# Designing a minibinder for the putative N-acetyltransferase YjaB

Target sequence: MQIRQAVSDDHDVLLDIWLRSVRATHTFLSEDDIQFFLPLVRDQALVELELWVLVAEDDAAIGFMGLAGNQLEALFLAPEQRRRGGGRLLVQHAQQRKGLLSVDVNEQNPMAKRFYESCGFVVVGRSECDGSGKPFPLLQMRQLVAG

Starting binder: SREEAVREGARGLRRALRAFMRALAAYFAVEDPEEFERLDRLVERLKGEVFGAYVRWFAALQRAGRKRTDEDREVLREFFRWMFILMGFERRKR

Modelled complex:
Amino acid sequence: MQIRQAVSDDHDVLLDIWLRSVRATHTFLSEDDIQFFLPLVRDQALVELELWVLVAEDDAAIGFMGLAGNQLEALFLAPEQRRRGGGRLLVQHAQQRKGLLSVDVNEQNPMAKRFYESCGFVVVGRSECDGSGKPFPLLQMRQLVAG
Amino acid sequence: SREEAVREGARGLRRALRAFMRALAAYFAVEDPEEFERLDRLVERLKGEVFGAYVRWFAALQRAGRKRTDEDREVLREFFRWMFILMGFERRKR
């Protein structure tokens, strides 16, 4: 598996990876919500983020990540490619280019938390809703060591 | 002014996001079945309000007709972060 920077010709395949990923999970996103988000991901998120593509040996795109500075904003793998080390490779690549990273993780998703802990992230705080109240379900994690 | 409309749109979107996140926290904490049904409907309504607030903010940004600032990009990232939050939660069964 190799990693390369996305070019604009990649955006259709990255959108498909996102779409298949969200449809494979049982989330708060209804099909109508997915359809609302689809052009926003295509025309806004994929345009605004620094994108890196994970490619298989046959050059097929099988995952990607989106960065804003040292913040990891998105990490998606094709459903059939999950748990094959692709996510770790993307995080390692981002660390090599940006230094130590940050990520916000849903606190009710222990698999994601464990994944980022395995990459050297630790919890450093929780997101605040408006300065008046907690609880807030996002854990703020920072990488202390390269994973 | 056009810039004031953009700022007001951004404030509106941030308010909607905060309201949704509070409702979501209550939704996951509730045990009473009647309160669960009320919070389930509230979360759905507030999700729609976030989408509406985004549409209003983005329309104001388009009418301003200028390059996106760092603040505009941060607002957009907050909205997409919210989408990723939705992907990280499973809907509770009734």

All structures and outcomes here come from computation, not from experiments.

## Arg77Glu + Met83Arg

Problem: What does Arg77Glu + Met83Arg do in the binder's third helix?

Solution: The mutant scores far below the start, which remains the running best. Binder Arg77 originally touches target Glu73, and Met83 rests against target Trp18, Phe37 and Val41. Burying a charge there, or placing an acid near Glu73, could be costly, but the mutant cannot be placed reliably and neither mutation is tested alone.

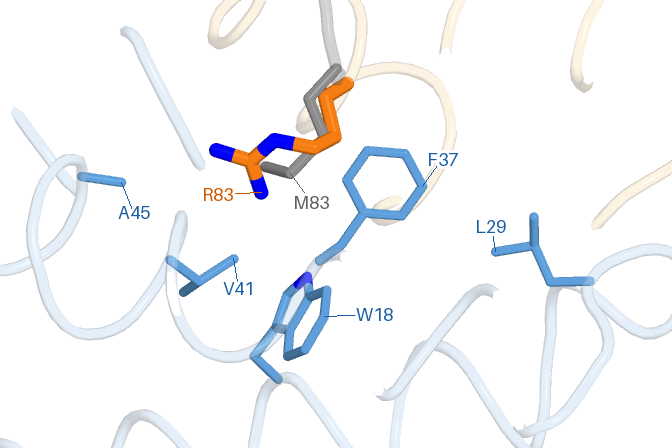
Met83Arg, with the old side chain gray, the new one orange, and target residues including Trp18, Phe37 and Val41 blue. Here and below, any dashes link polar atoms that lie close in one sampled model; some don't hold up in repeat predictions, and the text doesn't count them.

## Phe51Lys

Problem: How does Phe51Lys fare in the second helix?

Solution: It is expected to help greatly and becomes the running best. The phenylalanine lies against target Asp33, Phe36 and Phe37. Lysine gives up Phe37 but adds a salt bridge to Asp33, probably suiting this spot because its carbon chain still covers Phe36 while its tip meets the acid.

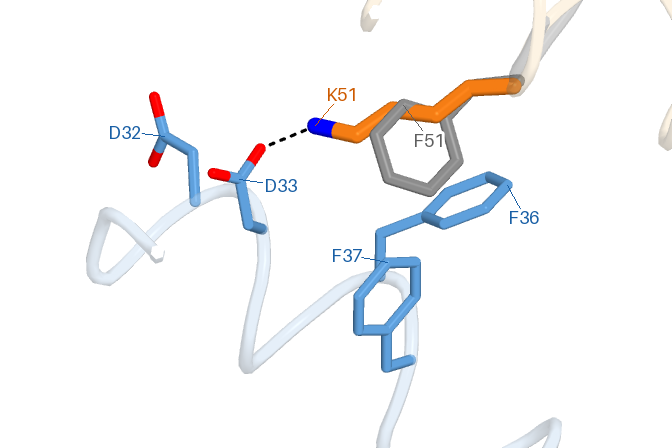
Phe51Lys beside target Asp33, Phe36 and Phe37.

## Lys51Tyr

Problem: What happens with Lys51Tyr?

Solution: It scores below the running best. Tyrosine touches target Phe36 and Phe37 and hydrogen-bonds to Asp33, but this neutral bond seems a poor substitute for the salt bridge.

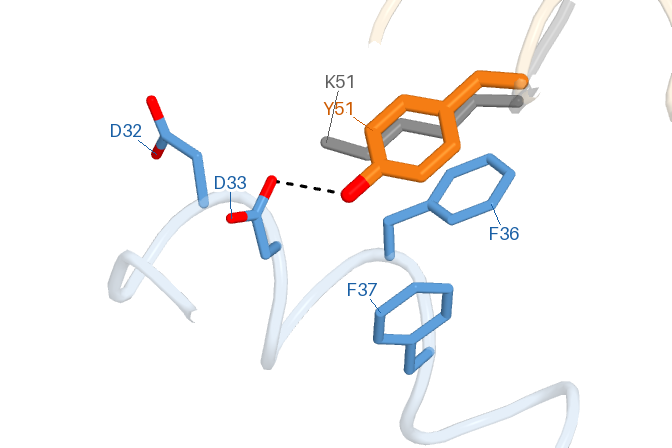
Lys51Tyr beside target Asp33, Phe36 and Phe37.

## Phe80Lys

Problem: How does the third helix take Phe80Lys?

Solution: The mutation is expected to hurt and is dropped. Phenylalanine sits against target Gln44, Ala45 and Glu48, whereas lysine only forms a salt bridge with Glu48. The charge pair apparently cannot repay the lost nonpolar packing.

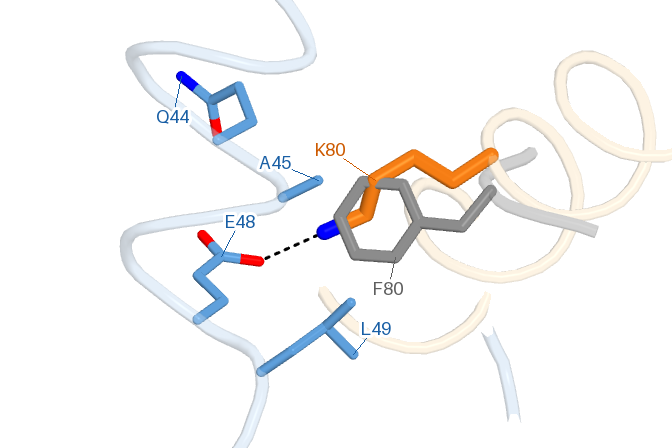
Phe80Lys near target Gln44, Ala45 and Glu48.

## Met21Tyr

Problem: What does Met21Tyr do in the first helix?

Solution: It scores level with the running best and is not kept. Methionine touches target Phe136, and tyrosine also reaches Pro137 and Leu138. The wider contact brings no evident benefit.

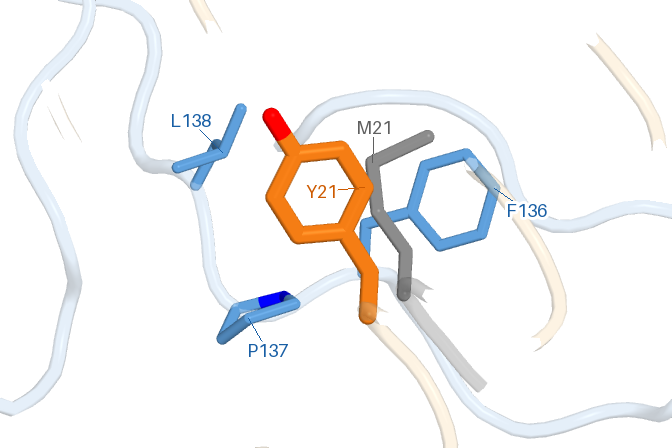
Met21Tyr with target Phe136, Pro137 and Leu138.

## Lys51Glu

Problem: What follows from the charge reversal Lys51Glu?

Solution: This mutant scores below the running best. Contact with target Phe36 survives, but the salt bridge gives way to a negative charge beside target Asp33, which probably repels it. Of the four residues tried here, the only positive one fares best.

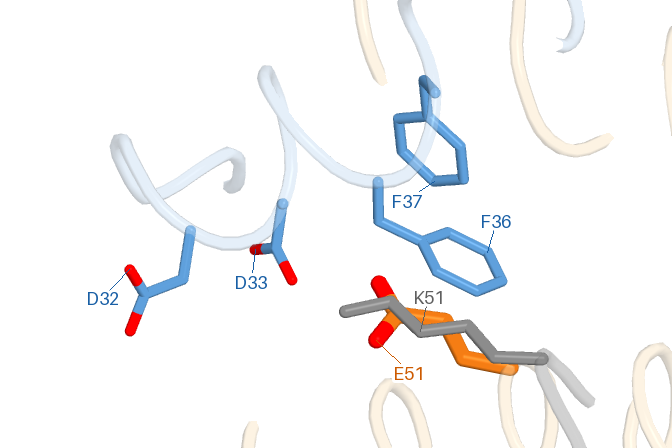
Lys51Glu near target Asp32, Asp33 and Phe36.

## Phe80Leu + Ile85Met + Phe89Leu

Problem: How does Phe80Leu + Ile85Met + Phe89Leu fare in the third helix and the following loop?

Solution: The trio is expected to help and joins Lys51 in the running best. At position 80, leucine keeps target Ala45 but releases Gln44 and Glu48. Binder residue 85 shifts from target Leu138 to Asn106. Phe89 touches only target Phe28 in the preceding design, while Leu89 adds Asn106, Gln108 and Asn109. A closer fit around Asn106 may explain the gain, though no single mutation can take the credit.

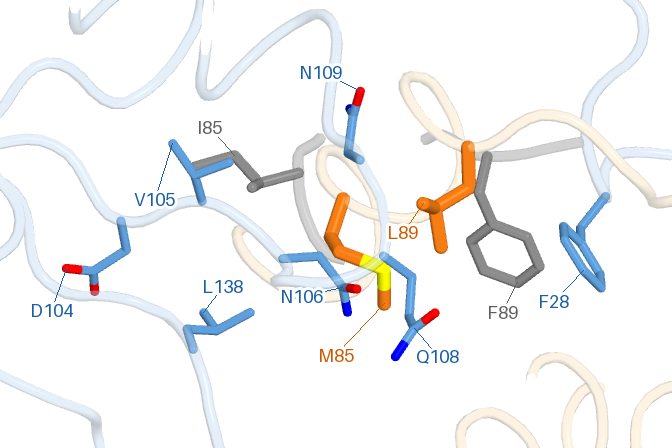
Phe89Leu and Ile85Met among target Phe28, Asn106, Gln108, Asn109 and Leu138.

## Phe28Trp

Problem: What does Phe28Trp change in the binder's first helix?

Solution: It is expected to make little difference, so phenylalanine stays. The original ring touches target Phe28 and Gln108, and tryptophan keeps only Gln108. The binder's final loop also gains one backbone hydrogen bond to the target and loses another, changes that may cancel.

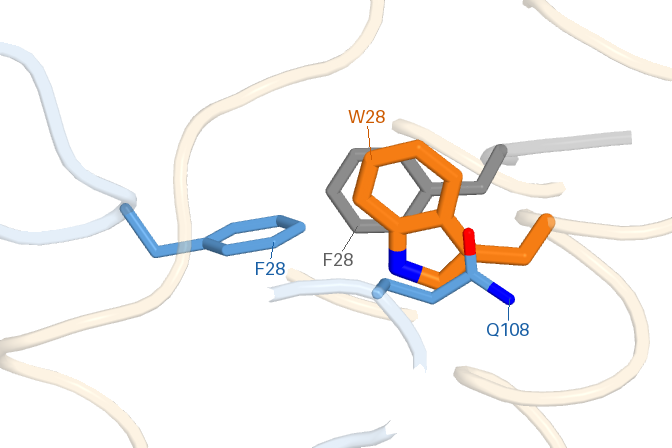
Binder Phe28Trp beside target Phe28 and Gln108.

## Phe84Val

Problem: What is the effect of Phe84Val in the third helix?

Solution: The mutant roughly ties with the running best and is set aside. Phenylalanine rests on target Ala45, Ala74 and Phe76, while valine merely grazes Glu73 and Phe76. Binder Arg81 also loses its salt bridge to target Asp104. New contacts from binder Phe79 and Leu80 may compensate, but the tie is not clearly explained.

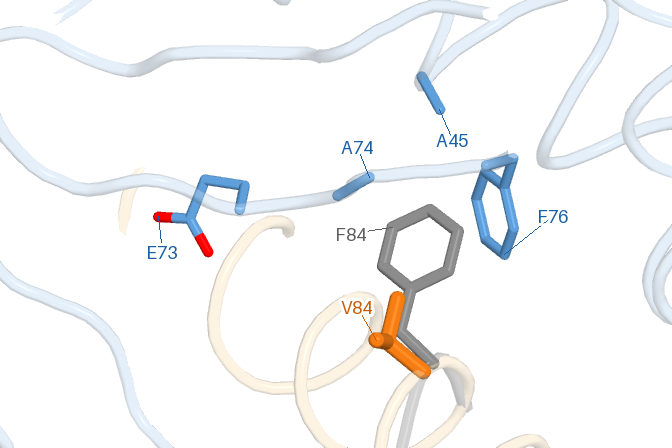
Phe84Val with target Ala45, Glu73, Ala74 and Phe76.

## Arg77Leu + Glu90Pro

Problem: What comes of replacing two charged residues through Arg77Leu + Glu90Pro?

Solution: The pair scores above the running best and is carried forward. In the third helix, Arg77 only brushes target Glu73, whereas leucine settles against Ala68. In the loop, Glu90 skims target His26, Thr27 and Phe28, whereas proline rests on Gln108. Binder Arg22 also gains packing against target Asp130. Firmer packing and a stiffer loop are plausible causes, but the two mutations are not separated.

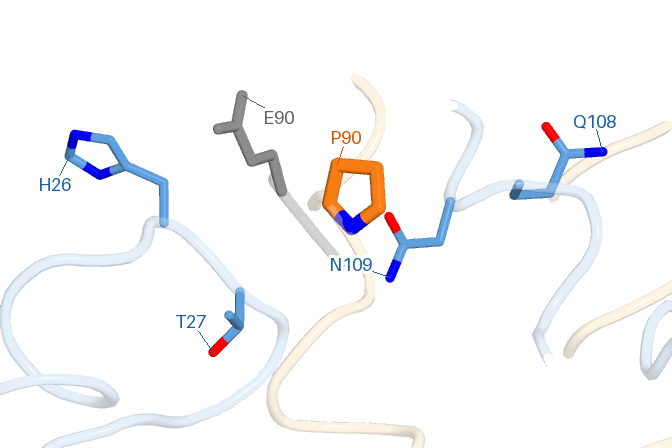
Glu90Pro near target His26, Thr27, Gln108 and Asn109.

## Phe58Met + Leu80Ile

Problem: How does Phe58Met + Leu80Ile fare across the second and third helices?

Solution: It scores about the same as the running best, and neither mutation is kept. Methionine loosens the contact that Phe58 makes with target Gln44, while isoleucine touches target Ala45 just as leucine does.

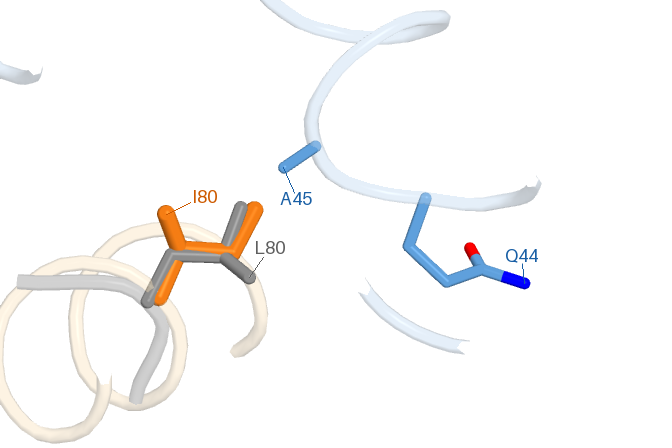
Leu80Ile beside target Gln44 and Ala45.

## Leu86Ile + Leu89Thr

Problem: What does Leu86Ile + Leu89Thr do where the third helix meets the loop?

Solution: The expected effect is neutral, so both leucines stay. Isoleucine retains target Leu29 and adds Phe37. Threonine keeps target Phe28 but trades packing on Asn106 and Gln108 for a hydrogen bond to Asn106. These gains and losses may balance.

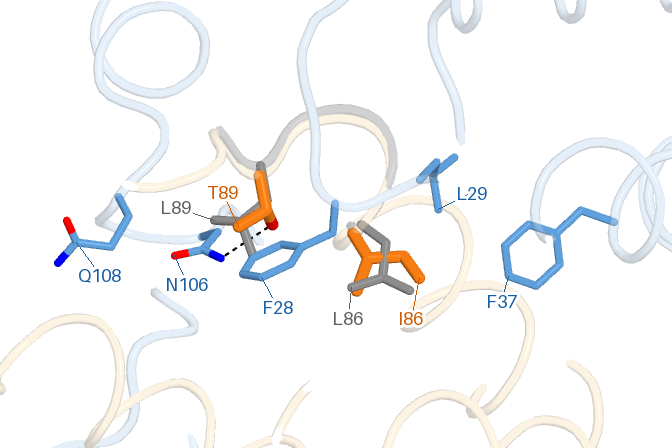
Leu86Ile and Leu89Thr with target Phe28, Leu29, Phe37, Asn106 and Gln108.

## Arg22Gln

Problem: What happens with Arg22Gln in the first helix?

Solution: It scores on a par with the running best and is not adopted. Arginine forms a salt bridge with target Asp130, while glutamine makes no lasting contact. That bridge may matter little, or a new contact between binder Arg18 and target Phe136 may offset its loss.

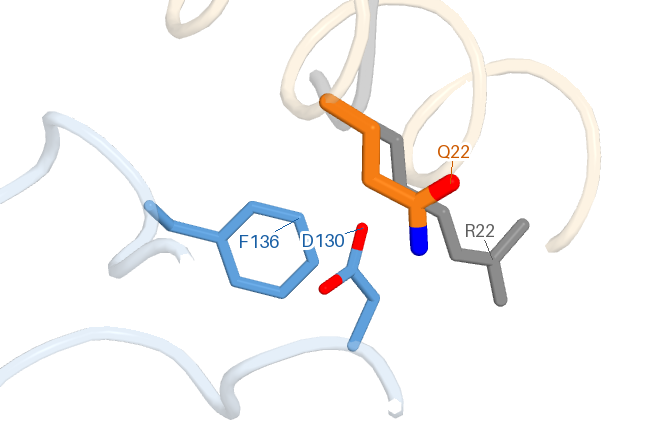
Arg22Gln near target Asp130 and Phe136.

## Met21Arg

Problem: How does the first helix take Met21Arg?

Solution: No real change is expected, and methionine stays. Both side chains lie against target Phe136. With tyrosine also neutral, the position appears tolerant of varied large residues.

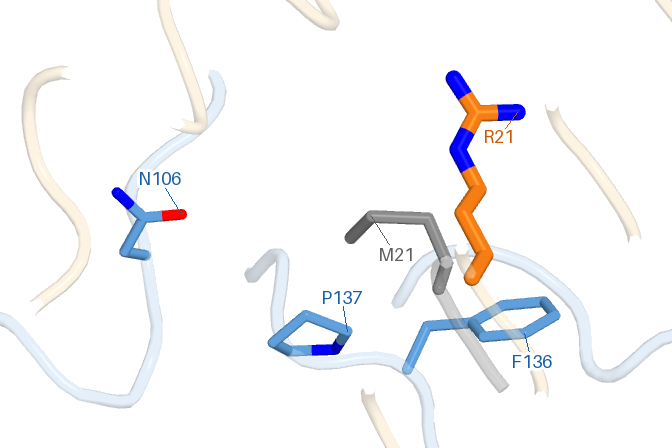
Met21Arg with target Asn106, Phe136 and Pro137.

## Glu44Met

Problem: What does Glu44Met do in the second helix?

Solution: It scores close to the running best and is left out. Glutamate hardly reaches target Phe28, and methionine leans against it. Several binder residues already surround that ring, so another may add little.

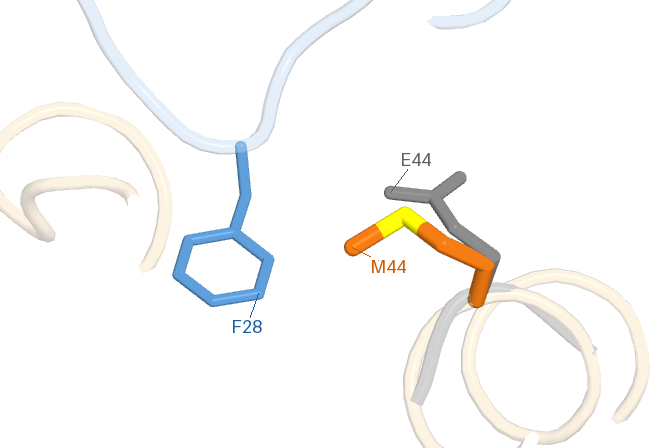
Glu44Met beside target Phe28.

## What YjaB wants from a binder

The overall best carries Phe51Lys + Arg77Leu + Phe80Leu + Ile85Met + Phe89Leu + Glu90Pro. It scores far above the start, with a confidently predicted interface.

Final binder: SREEAVREGARGLRRALRAFMRALAAYFAVEDPEEFERLDRLVERLKGEVKGAYVRWFAALQRAGRKRTDEDREVLLEFLRWMFMLMGLPRRKR

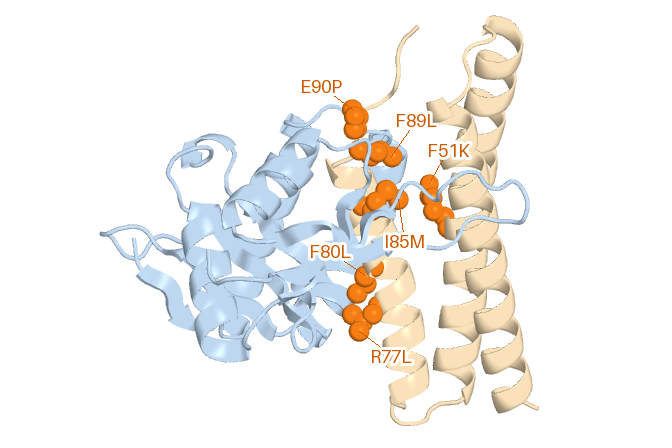
The final complex, with the target pale blue, the binder pale orange, and side chains that differ from the start as orange spheres.

The predictions favor a nonpolar core with well-placed charges around it. Binder Trp82, Met83, Leu86 and Met87 cover the hydrophobic surface formed by target Trp18, Val22, Leu29, Phe37, Val41 and Phe76, while binder Leu24, Tyr27, Phe28, Val43 and Leu89 gather around target Phe28.

The clearest preference is for lysine at binder position 51, which joins Lys47 in pairing with target Asp33. Position 80 favors a nonpolar side chain against target Ala45. Leu80, Met85 and Leu89 are favored as a group, as are Leu77 and Pro90. Binder positions 21, 22, 28, 44 and 84 tolerate the mutations tried.

The predictions argue against an acid or an aromatic ring at position 51, lysine at 80, and glutamate at 77 combined with arginine at 83.